# Reshaping an antibody against a DUF4873 protein, swap by swap

Our target is a DUF4873 domain-containing protein from an Actinomycetes bacterium. The site we are looking at lies mostly on its beta strands, with some neighbouring loops, and mixes aromatic, aliphatic and charged side chains.

Here is the target, which may be one domain of the full protein: MSSYVGPAQLVLPDHTCEVEVNLHEFVDLTDALQSHWRGVVMNASFEPAEVVEVHIRIPGRGEAPASLAARRLVGNGLPPFRAS

And here is our starting binder, an antibody Fv: VH: QVQLPESGPRLVKPSETLSLTCSVSGESISNVDYFWTWIRQHPGKGLEWIGNIYFPRYTYYSPSLKTRLTISIDTSKNQFYLRLNSATAADTAVYYCARVHDYFLSIYDGEDASVVWGQGTTVTVSS VL: DIVMTQSPLSLPVTPGEPASISCRSSQSLLLSPDSNMLDWYLQKPGQSPQLLIYLASKRASGVPDRFSGSGSGTYFTLKISRVEAEDVGVYYCMQSLQSPPTFGQGTKVEIK

Predicted starting complex, target first:
Amino acid sequence: MSSYVGPAQLVLPDHTCEVEVNLHEFVDLTDALQSHWRGVVMNASFEPAEVVEVHIRIPGRGEAPASLAARRLVGNGLPPFRAS
Amino acid sequence: QVQLPESGPRLVKPSETLSLTCSVSGESISNVDYFWTWIRQHPGKGLEWIGNIYFPRYTYYSPSLKTRLTISIDTSKNQFYLRLNSATAADTAVYYCARVHDYFLSIYDGEDASVVWGQGTTVTVSS
Amino acid sequence: DIVMTQSPLSLPVTPGEPASISCRSSQSLLLSPDSNMLDWYLQKPGQSPQLLIYLASKRASGVPDRFSGSGSGTYFTLKISRVEAEDVGVYYCMQSLQSPPTFGQGTKVEIK
């Protein structure tokens, strides 16, 4: 599965939000540890001011660190819907 | 108006490092909406994606080039760079920089996508 | 890598007539049920490439409505409803679903 659309928990420095996300994996076939993923938070508005370091938690699957800017999420390595 | 002139040496000797600069004018390179991209075109051939840098620090590299390739950004100069080590004749090409809009924003916000290209610079790798 | 195959590779045209270029991918380009990560570019003689169509069917700003894109999954078409002299050049399809993004071989459109 190279993508995920559905519910997630957005773990911010001081609280956690329930959100809907659309995430997509960019696989590096030569080095799986260099894979990247990105996506959007669909049902929330965030002020586009600063990059915030967060975690994205997918119910029943996994969690991964990410950078959040406005509604955009970017992460290195395995996406939270593939994290072991 | 956004412009992306490429600059750097036109002739590179084999085994040396190919280095190019893309100078961005008309907007800030710190914009989170764009992939700052390098693409090349070999003589008489089509286009080949090299890699990009996505603000603030995420880089993607072509698998065939990644062991020799570095793309970096200097926000204070509003520039981004291509460095390709151990050049060979196969690296002879016209090199373009480009500003590529993130299509996820078009899918969810209805924003128009755009790509702005530099004019291209010819680099020859020859002894 | 996803291989992009264009047809034809050379397309002589008469101004005022329609033209069609196809692009086939070795894998599906669907990001979601309604979104295909497929772009069309035109490189006019002596110029840098320019974006024509993105997400398979959306025209980039400033692109005339005689250009249209269609298709889904692994097969895509660019159509020019009435070719004009300024439409000559090399047309490329490109996928941006998987890294690395890859281009088709190009289709050279020229006046016959």
């Amino acid at each position: 599965m190279s993508s995920y659309v559905g519910p997630a928990q957005l773990v911010l420095p001081d609280h956690t939000c329930e959100v809907e996300v659309n995430l997509h994996e960019f696989v590096d076939l030569t080095d799986a540890l260099q894979s990247h993923w990105r996506g959007v938070v669909m049902n929330a508005s965030f002020e586009p001011a600063e990059v915030v370091e967060v975690h994205i938690r997918i119910p029943g699957r996994g969690e991964a660190p990410a950078s959040l800017a406005a509604r955009r999420l970017v992460g290195n390595g395995l996406p939270p819907f593939r994290a072991s | 108006q956004v412009q992306l002139p490429e600059s750097g040496p036109r002739l590179v000797k084999p085994s040396e490092t190919l280095s190019l600069t893309c100078s961005v004018s008309g907007e800030s390179i710190s914009n989170v909406d764009y992939f700052w991209t390098w693409i090349r075109q070999h003589p008489g051939k089509g286009l080949e994606w090299i890699g990009n840098i996505y603000f603030p620090r995420y880089t993607y590299y072509s698998p065939s080039l990644k062991t020799r390739l570095t793309i970096s950004i200097d926000t204070s100069k509003n520039q981004f760079y291509l460095r390709l080590n151990s050049a060979t004749a196969a690296d002879t090409a016209v090199y373009y920089c480009a500003r590529v809009h993130d299509y996820f924003l078009s899918i969810y916000d209805g924003e128009d996508a755009s790509v702005v290209w530099g004019q291209g610079t010819t680099v020859t790798v020859s002894s | 890598d996803i291989v992009m195959t264009q047809s034809p590779l050379s397309l002589p045209v008469t101004p005022g007539e329609p033209a069609s270029i196809s692009c086939r991918s070795s894998q599906s380009l669907l990001l979601s049920p309604d979104s295909n990560m497929l772009d069309w570019y035109l490189q006019k003689p002596g110029q840098s490439p320019q974006l024509l169509i993105y997400l398979a069917s959306k025209r980039a700003s400033g692109v005339p409505d005689r250009f249209s894109g269609s298709g889904s999954g692994t097969y895509f078409t660019l159509k020019i409803s009435r070719v004009e002299a300024e439409d000559v050049g090399v047309y490329y399809c490109m996928q941006s679903l998987q890294s690395p993004p890859t281009f088709g071989q190009g289709t050279k459109v020229e006046i016959k």

Binder residues carry H: for the heavy chain or L: for the light, and unprefixed residues belong to the target. Numbering runs sequentially along each chain rather than by an antibody scheme. Every structure, and every verdict on whether binding rises, falls or holds, is computed rather than measured.

We build each mutant on the best design so far, called the reference, and compare the two.

## L:S99V

We begin in CDR-L3, swapping serine for valine. L:Ser99 only grazes the target's Phe26 and Val27.

This swap is expected to help, and the mutant becomes the reference. The valine lies lightly against Val27, Asp28 and His36, while H:Lys66 picks up Asp31 and H:Tyr54 stops packing against Arg72. A nonpolar side chain may suit the neighbourhood of Val27, though such faint contacts explain little.

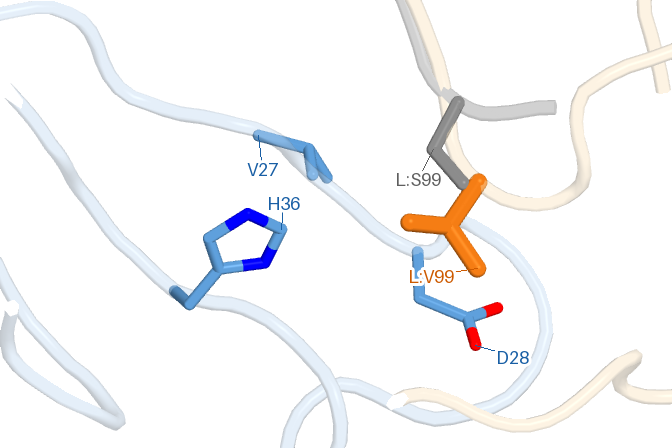
L:S99V beside Val27, Asp28 and His36, with the old side chain in gray, the new one in orange and the target's residues in blue. Here and below, any dashes link polar atoms that lie close in one sampled model; some don't hold up in repeat predictions, and the text doesn't count them.

## H:Y103P

Now we put proline into CDR-H3 in place of H:Tyr103, which has no lasting contact with the target.

The swap is expected to hurt badly, so we keep the tyrosine. The mutant cannot be placed reliably on the target. Proline restricts the backbone, and the lost ring may have supported the loop, so a change in loop shape is a reasonable guess.

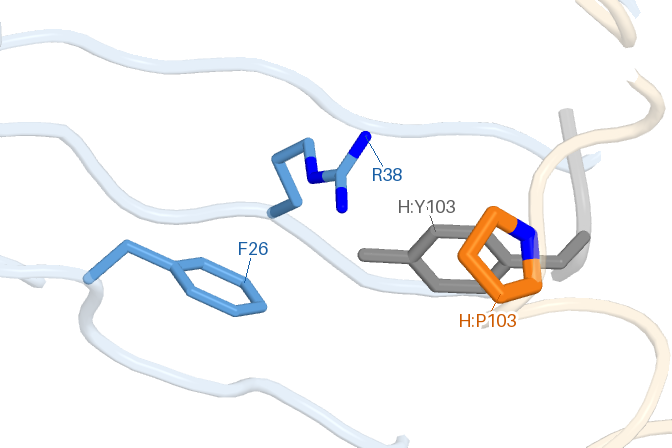
H:Y103P, shown with the target's Phe26 and Arg38.

## H:D33N

In CDR-H1, H:Asp33 forms a salt bridge with Arg72. Asparagine keeps its size and removes its charge.

Predicted binding stays about the same, and so the reference stands. H:Asn33 hydrogen-bonds to Arg72 and rests against it, which apparently substitutes for the charge pair. Among other shifts, the salt bridge from H:Asp109 to Arg71 disappears.

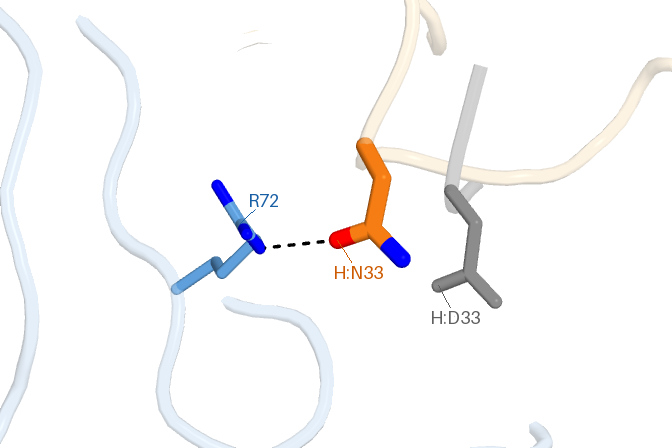
H:D33N next to the target's Arg72.

## H:F104Q

Back in CDR-H3, we swap H:Phe104 for glutamine. The ring lies across His24, Phe26, Arg38, Gly39 and Val40.

We expect this to hurt a great deal, and the phenylalanine stays. No dependable bound arrangement emerges. Glycine has no side chain, so Gly39 probably leaves a shallow hollow that a flat ring covers better than a flexible, polar amide.

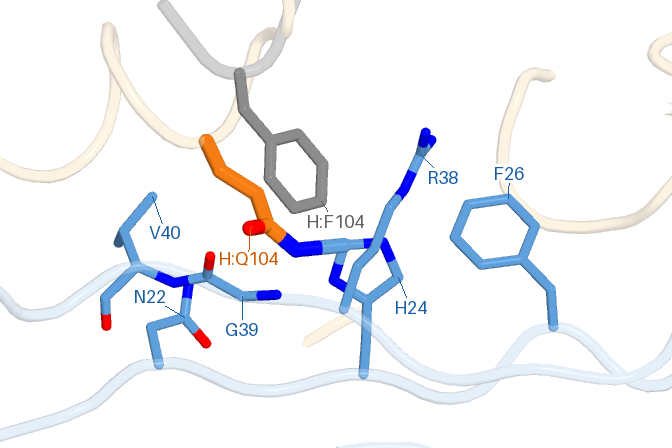
H:F104Q, with target residues including His24, Phe26, Arg38, Gly39 and Val40.

## H:Y108V

Further along that loop, H:Tyr108 hydrogen-bonds to Asn22 and leans on both Asn22 and Val40. We shorten it to valine.

The change is expected to help, and we carry it forward. H:Val108 keeps Val40 and gives up the hydrogen bond. Elsewhere, H:Val32 settles against Arg72, H:Tyr54 against Arg38 and H:Tyr60 against Gln34, while packing on Thr30 and Asp31 is lost. Perhaps the smaller side chain lets the whole antibody seat itself differently.

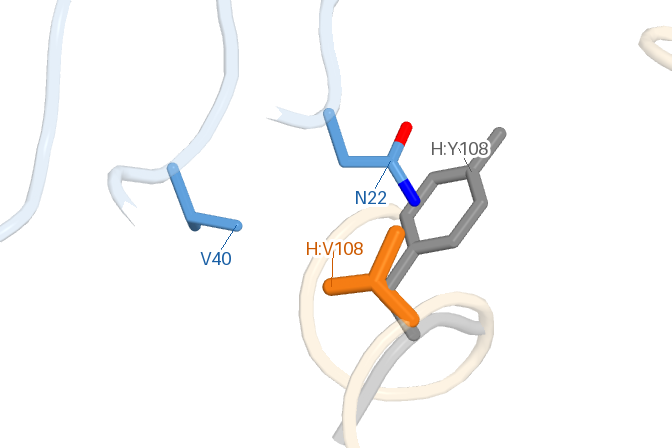
H:Y108V near the target's Asn22 and Val40, with the old binder laid onto the new pose.

## H:F55P

Turn to CDR-H2, where H:Phe55 in our reference covers Val51, Ser67, Leu68, Ala69 and Val74. This mutant has proline there.

That is expected to hurt, so we leave it behind. Proline has no consistent hold on the target, and although H:Tyr54 and H:Asp102 gain packing against Arg72, the likely cost is leaving a mostly hydrophobic patch uncovered.

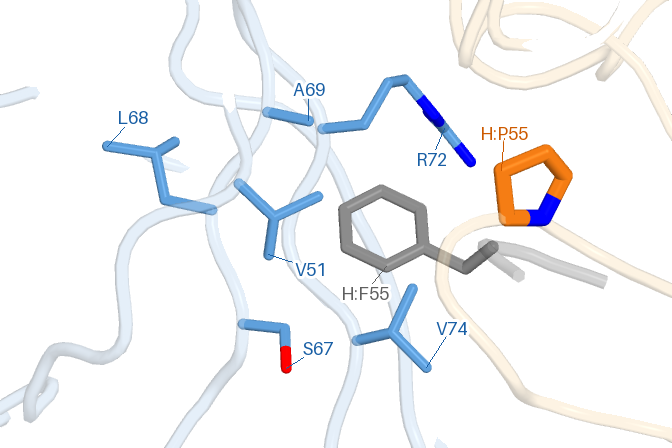
H:F55P and the target's Val51, Ser67, Leu68, Ala69, Arg72 and Val74.

## L:L31G

In CDR-L1, L:Leu31 sits against His24 and Phe26, and its backbone hydrogen-bonds to His24. We swap it for glycine.

The swap is expected to hurt, and the reference keeps its leucine. Glycine holds none of those contacts, not even the backbone bond. The side chain probably both buries surface and steadies the backbone where it can reach His24.

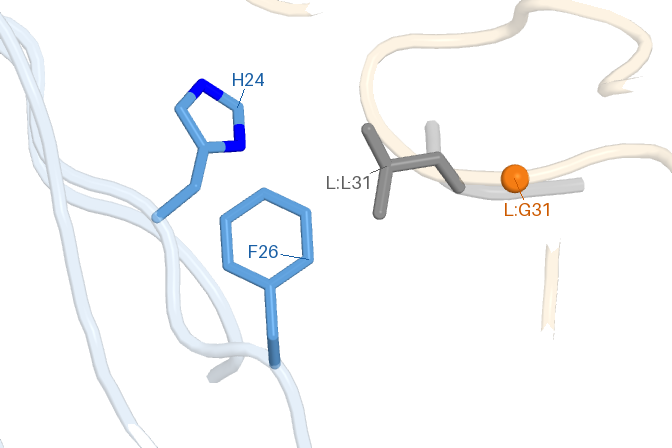
A close view of L:L31G with the target's His24 and Phe26.

## H:F104Y

We return to H:Phe104, which now touches Asn22, His24 and Gly39. Tyrosine adds a hydroxyl to its ring.

We expect no real difference in binding, and phenylalanine remains. H:Tyr104 hydrogen-bonds to Asn22 and covers His24, Phe26 and Gly39. Set beside glutamine, this suggests that the aromatic ring is what matters, with the hydroxyl tolerated but bringing no net gain.

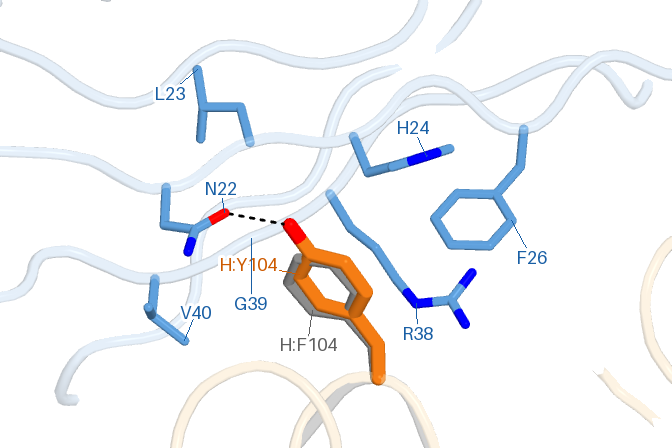
H:F104Y among target residues including Asn22, His24, Phe26 and Gly39.

## H:F55H

Next we try histidine in place of H:Phe55, the ring that spans Val51, Ser67, Leu68, Ala69 and Val74.

This mutant is set aside, because the swap is expected to hurt severely. Histidine keeps only Val51, and the hydrogen bonds from H:Tyr58 to Ser67 and from L:Leu31 to His24 are lost. Together with proline, it suggests that this patch needs a side chain that is both large and nonpolar.

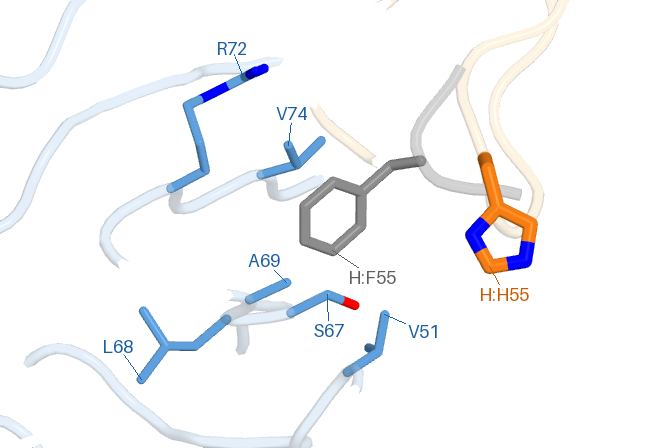
H:F55H, drawn with the target's Val51, Ser67, Leu68, Ala69, Arg72 and Val74.

## H:D109P

H:Asp109, in CDR-H3, makes a salt bridge with Arg71 on a target loop. Here it becomes proline.

Expected to hurt greatly, this swap goes no further. There is no trustworthy pose to inspect. Remember that H:D33N loses the same bridge with little net effect, so the likelier trouble is proline's constraint on the loop backbone.

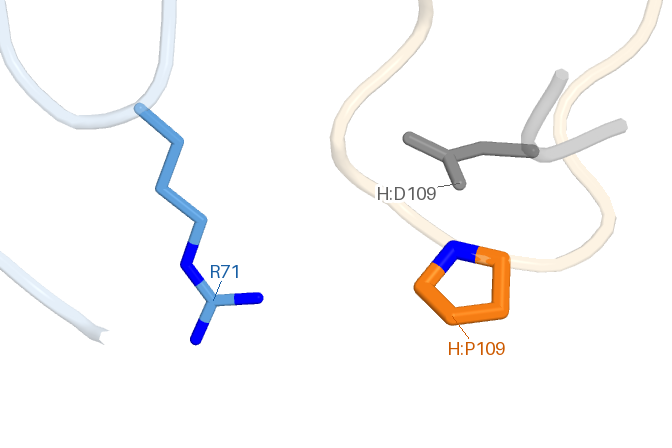
A close view of H:D109P and the target's Arg71.

## L:Q98F

In CDR-L3, L:Gln98 just brushes Val27 and Leu29. We swap it for phenylalanine.

We expect this one to help, and it gives us a new reference. The ring rests on Met1 and Leu29. Its neighbours engage too: L:Leu97 meets Met1 and Phe26, and L:Val99 forms a backbone-to-backbone hydrogen bond with Val27. A larger hydrophobic group plausibly draws the loop onto this nonpolar surface.

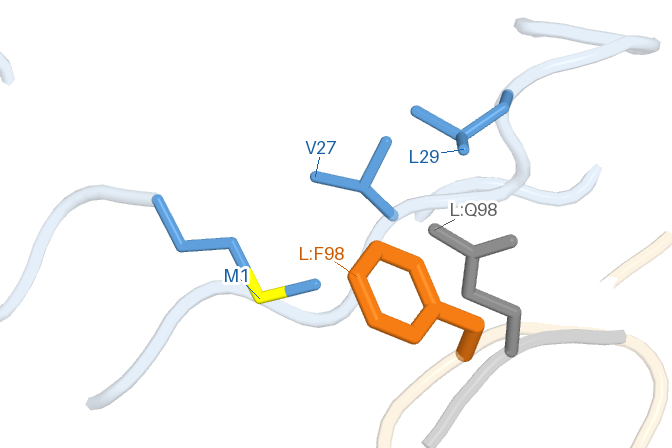
L:Q98F alongside the target's Met1, Val27 and Leu29.

## H:F35Y

H:Phe35, in CDR-H1, lies against Arg38. This mutant carries tyrosine instead.

The swap is expected to hurt substantially, so phenylalanine stays. H:Tyr35 still lies against Arg38 and even hydrogen-bonds to it. But H:Tyr54 shifts its packing from Arg38 to Arg72, H:Val32 no longer rests against Arg72, and H:Phe55 leaves Ser67. The hydroxyl may disturb a closely fitted region, though the contacts don't fully explain so large a penalty.

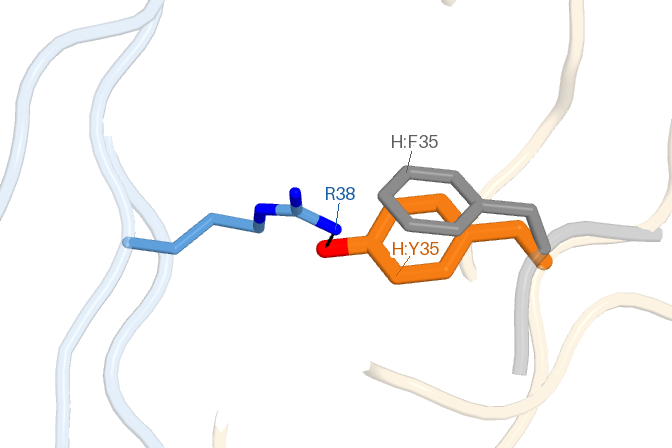
H:F35Y beside the target's Arg38.

## H:R57Y

In CDR-H2, H:Arg57 pairs its charge with Glu53. We replace it with tyrosine.

This is expected to hurt, and we retain the arginine. Tyrosine only skims Val51, Glu53 and Ser67, while H:Phe55 loses Leu68 and CDR-L3 loses Met1. The ring seems to find too little packing to repay the lost salt bridge.

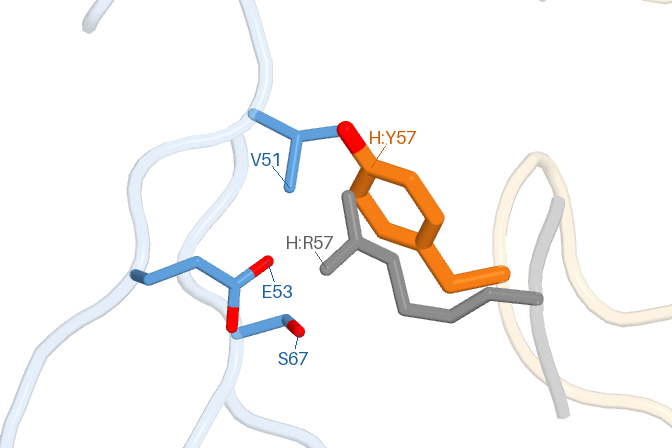
H:R57Y, shown with the target's Val51, Glu53 and Ser67.

## H:P56G + H:I107V

Here two swaps arrive together: H:Pro56 in CDR-H2 becomes glycine, and H:Ile107 in CDR-H3 becomes valine. Neither original residue touches the target consistently.

The pair is expected to help, and both enter the reference. The new residues make no lasting contact either, but Arg72 changes partners. It gains salt bridges with H:Asp109 and H:Glu111, and loses its bridge with H:Asp102 and its hydrogen bonds to H:Tyr54 and the H:Val32 backbone. An adjustment of loop shape is plausible, although we cannot say which swap is responsible.

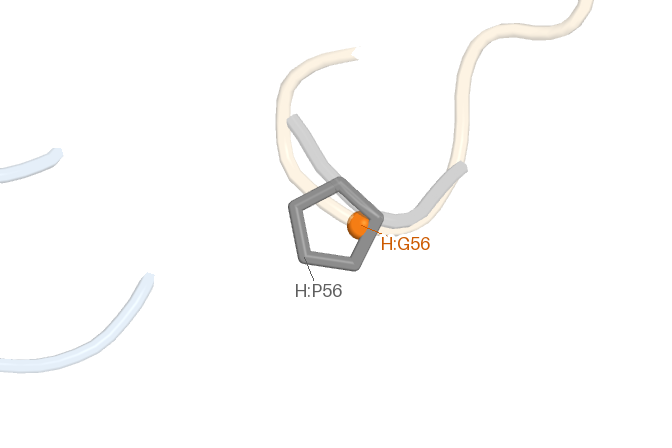
A close view of H:P56G, with no target residue near enough to be drawn.

## L:M37L

L:Met37, in CDR-L1, has glancing contact with Phe26 and Arg38. We swap it for leucine.

The expected effect is neutral, so methionine stays. Leucine just reaches Phe26, and the bridge from H:Asp109 to Arg71 drops out. Either hydrophobic side chain seems adequate at such a lightly engaged position.

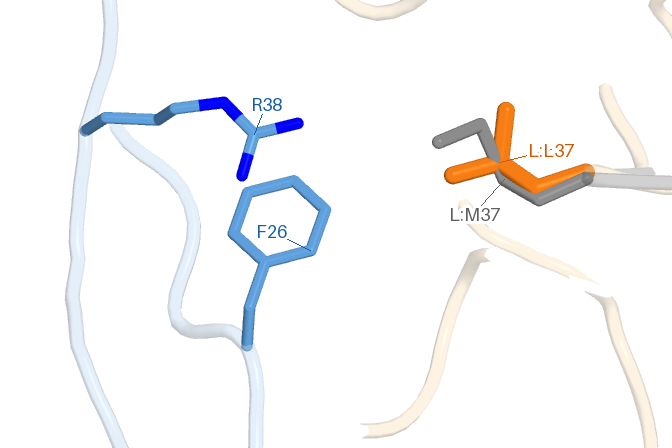
L:M37L near the target's Phe26 and Arg38.

## The design with L:S99V + H:Y108V + L:Q98F + H:P56G + H:I107V

These swaps make up our best design overall, which has a confidently modelled interface and is predicted to bind far better than the start.

Here is its sequence: VH: QVQLPESGPRLVKPSETLSLTCSVSGESISNVDYFWTWIRQHPGKGLEWIGNIYFGRYTYYSPSLKTRLTISIDTSKNQFYLRLNSATAADTAVYYCARVHDYFLSVVDGEDASVVWGQGTTVTVSS VL: DIVMTQSPLSLPVTPGEPASISCRSSQSLLLSPDSNMLDWYLQKPGQSPQLLIYLASKRASGVPDRFSGSGSGTYFTLKISRVEAEDVGVYYCMQSLFVPPTFGQGTKVEIK

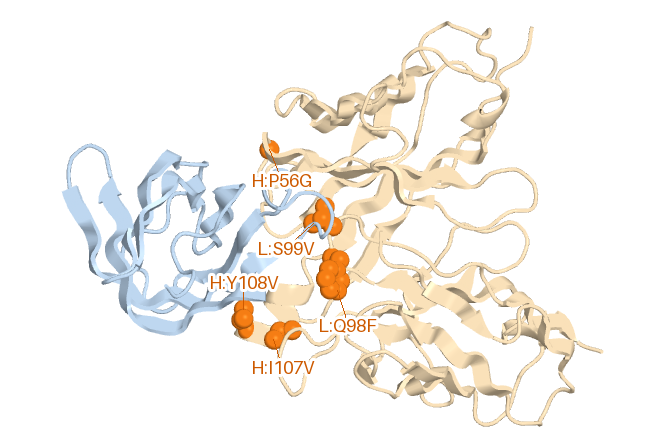
The whole final complex, with the target in pale blue, the binder in pale orange and the side chains that differ from the start as orange spheres.

## What this target wants

The predictions favor hydrophobic anchors on the strands. H:55 wants a large nonpolar ring over Val51, Leu68, Ala69 and Val74. H:104 wants an aromatic, phenylalanine or tyrosine, beside His24 and Gly39, while H:35 prefers phenylalanine to tyrosine against Arg38. On the light chain, they favor leucine at L:31 against His24 and Phe26, phenylalanine at L:98 over Met1 and Leu29, and valine at L:99 beside Val27.

Around those anchors, the models place complementary charges: arginine at H:57 for Glu53, and acidic residues facing Arg38, Arg71 and Arg72, although a neutral amide serves at H:33. They prefer compact valine to tyrosine at H:108, and favor glycine at H:56 with valine at H:107, tested only as a pair.

What do the predictions tell us to avoid? Proline at H:55, H:103 or H:109, smaller or markedly more polar replacements for the anchors, and the assumption that an extra hydrogen bond must be a gain.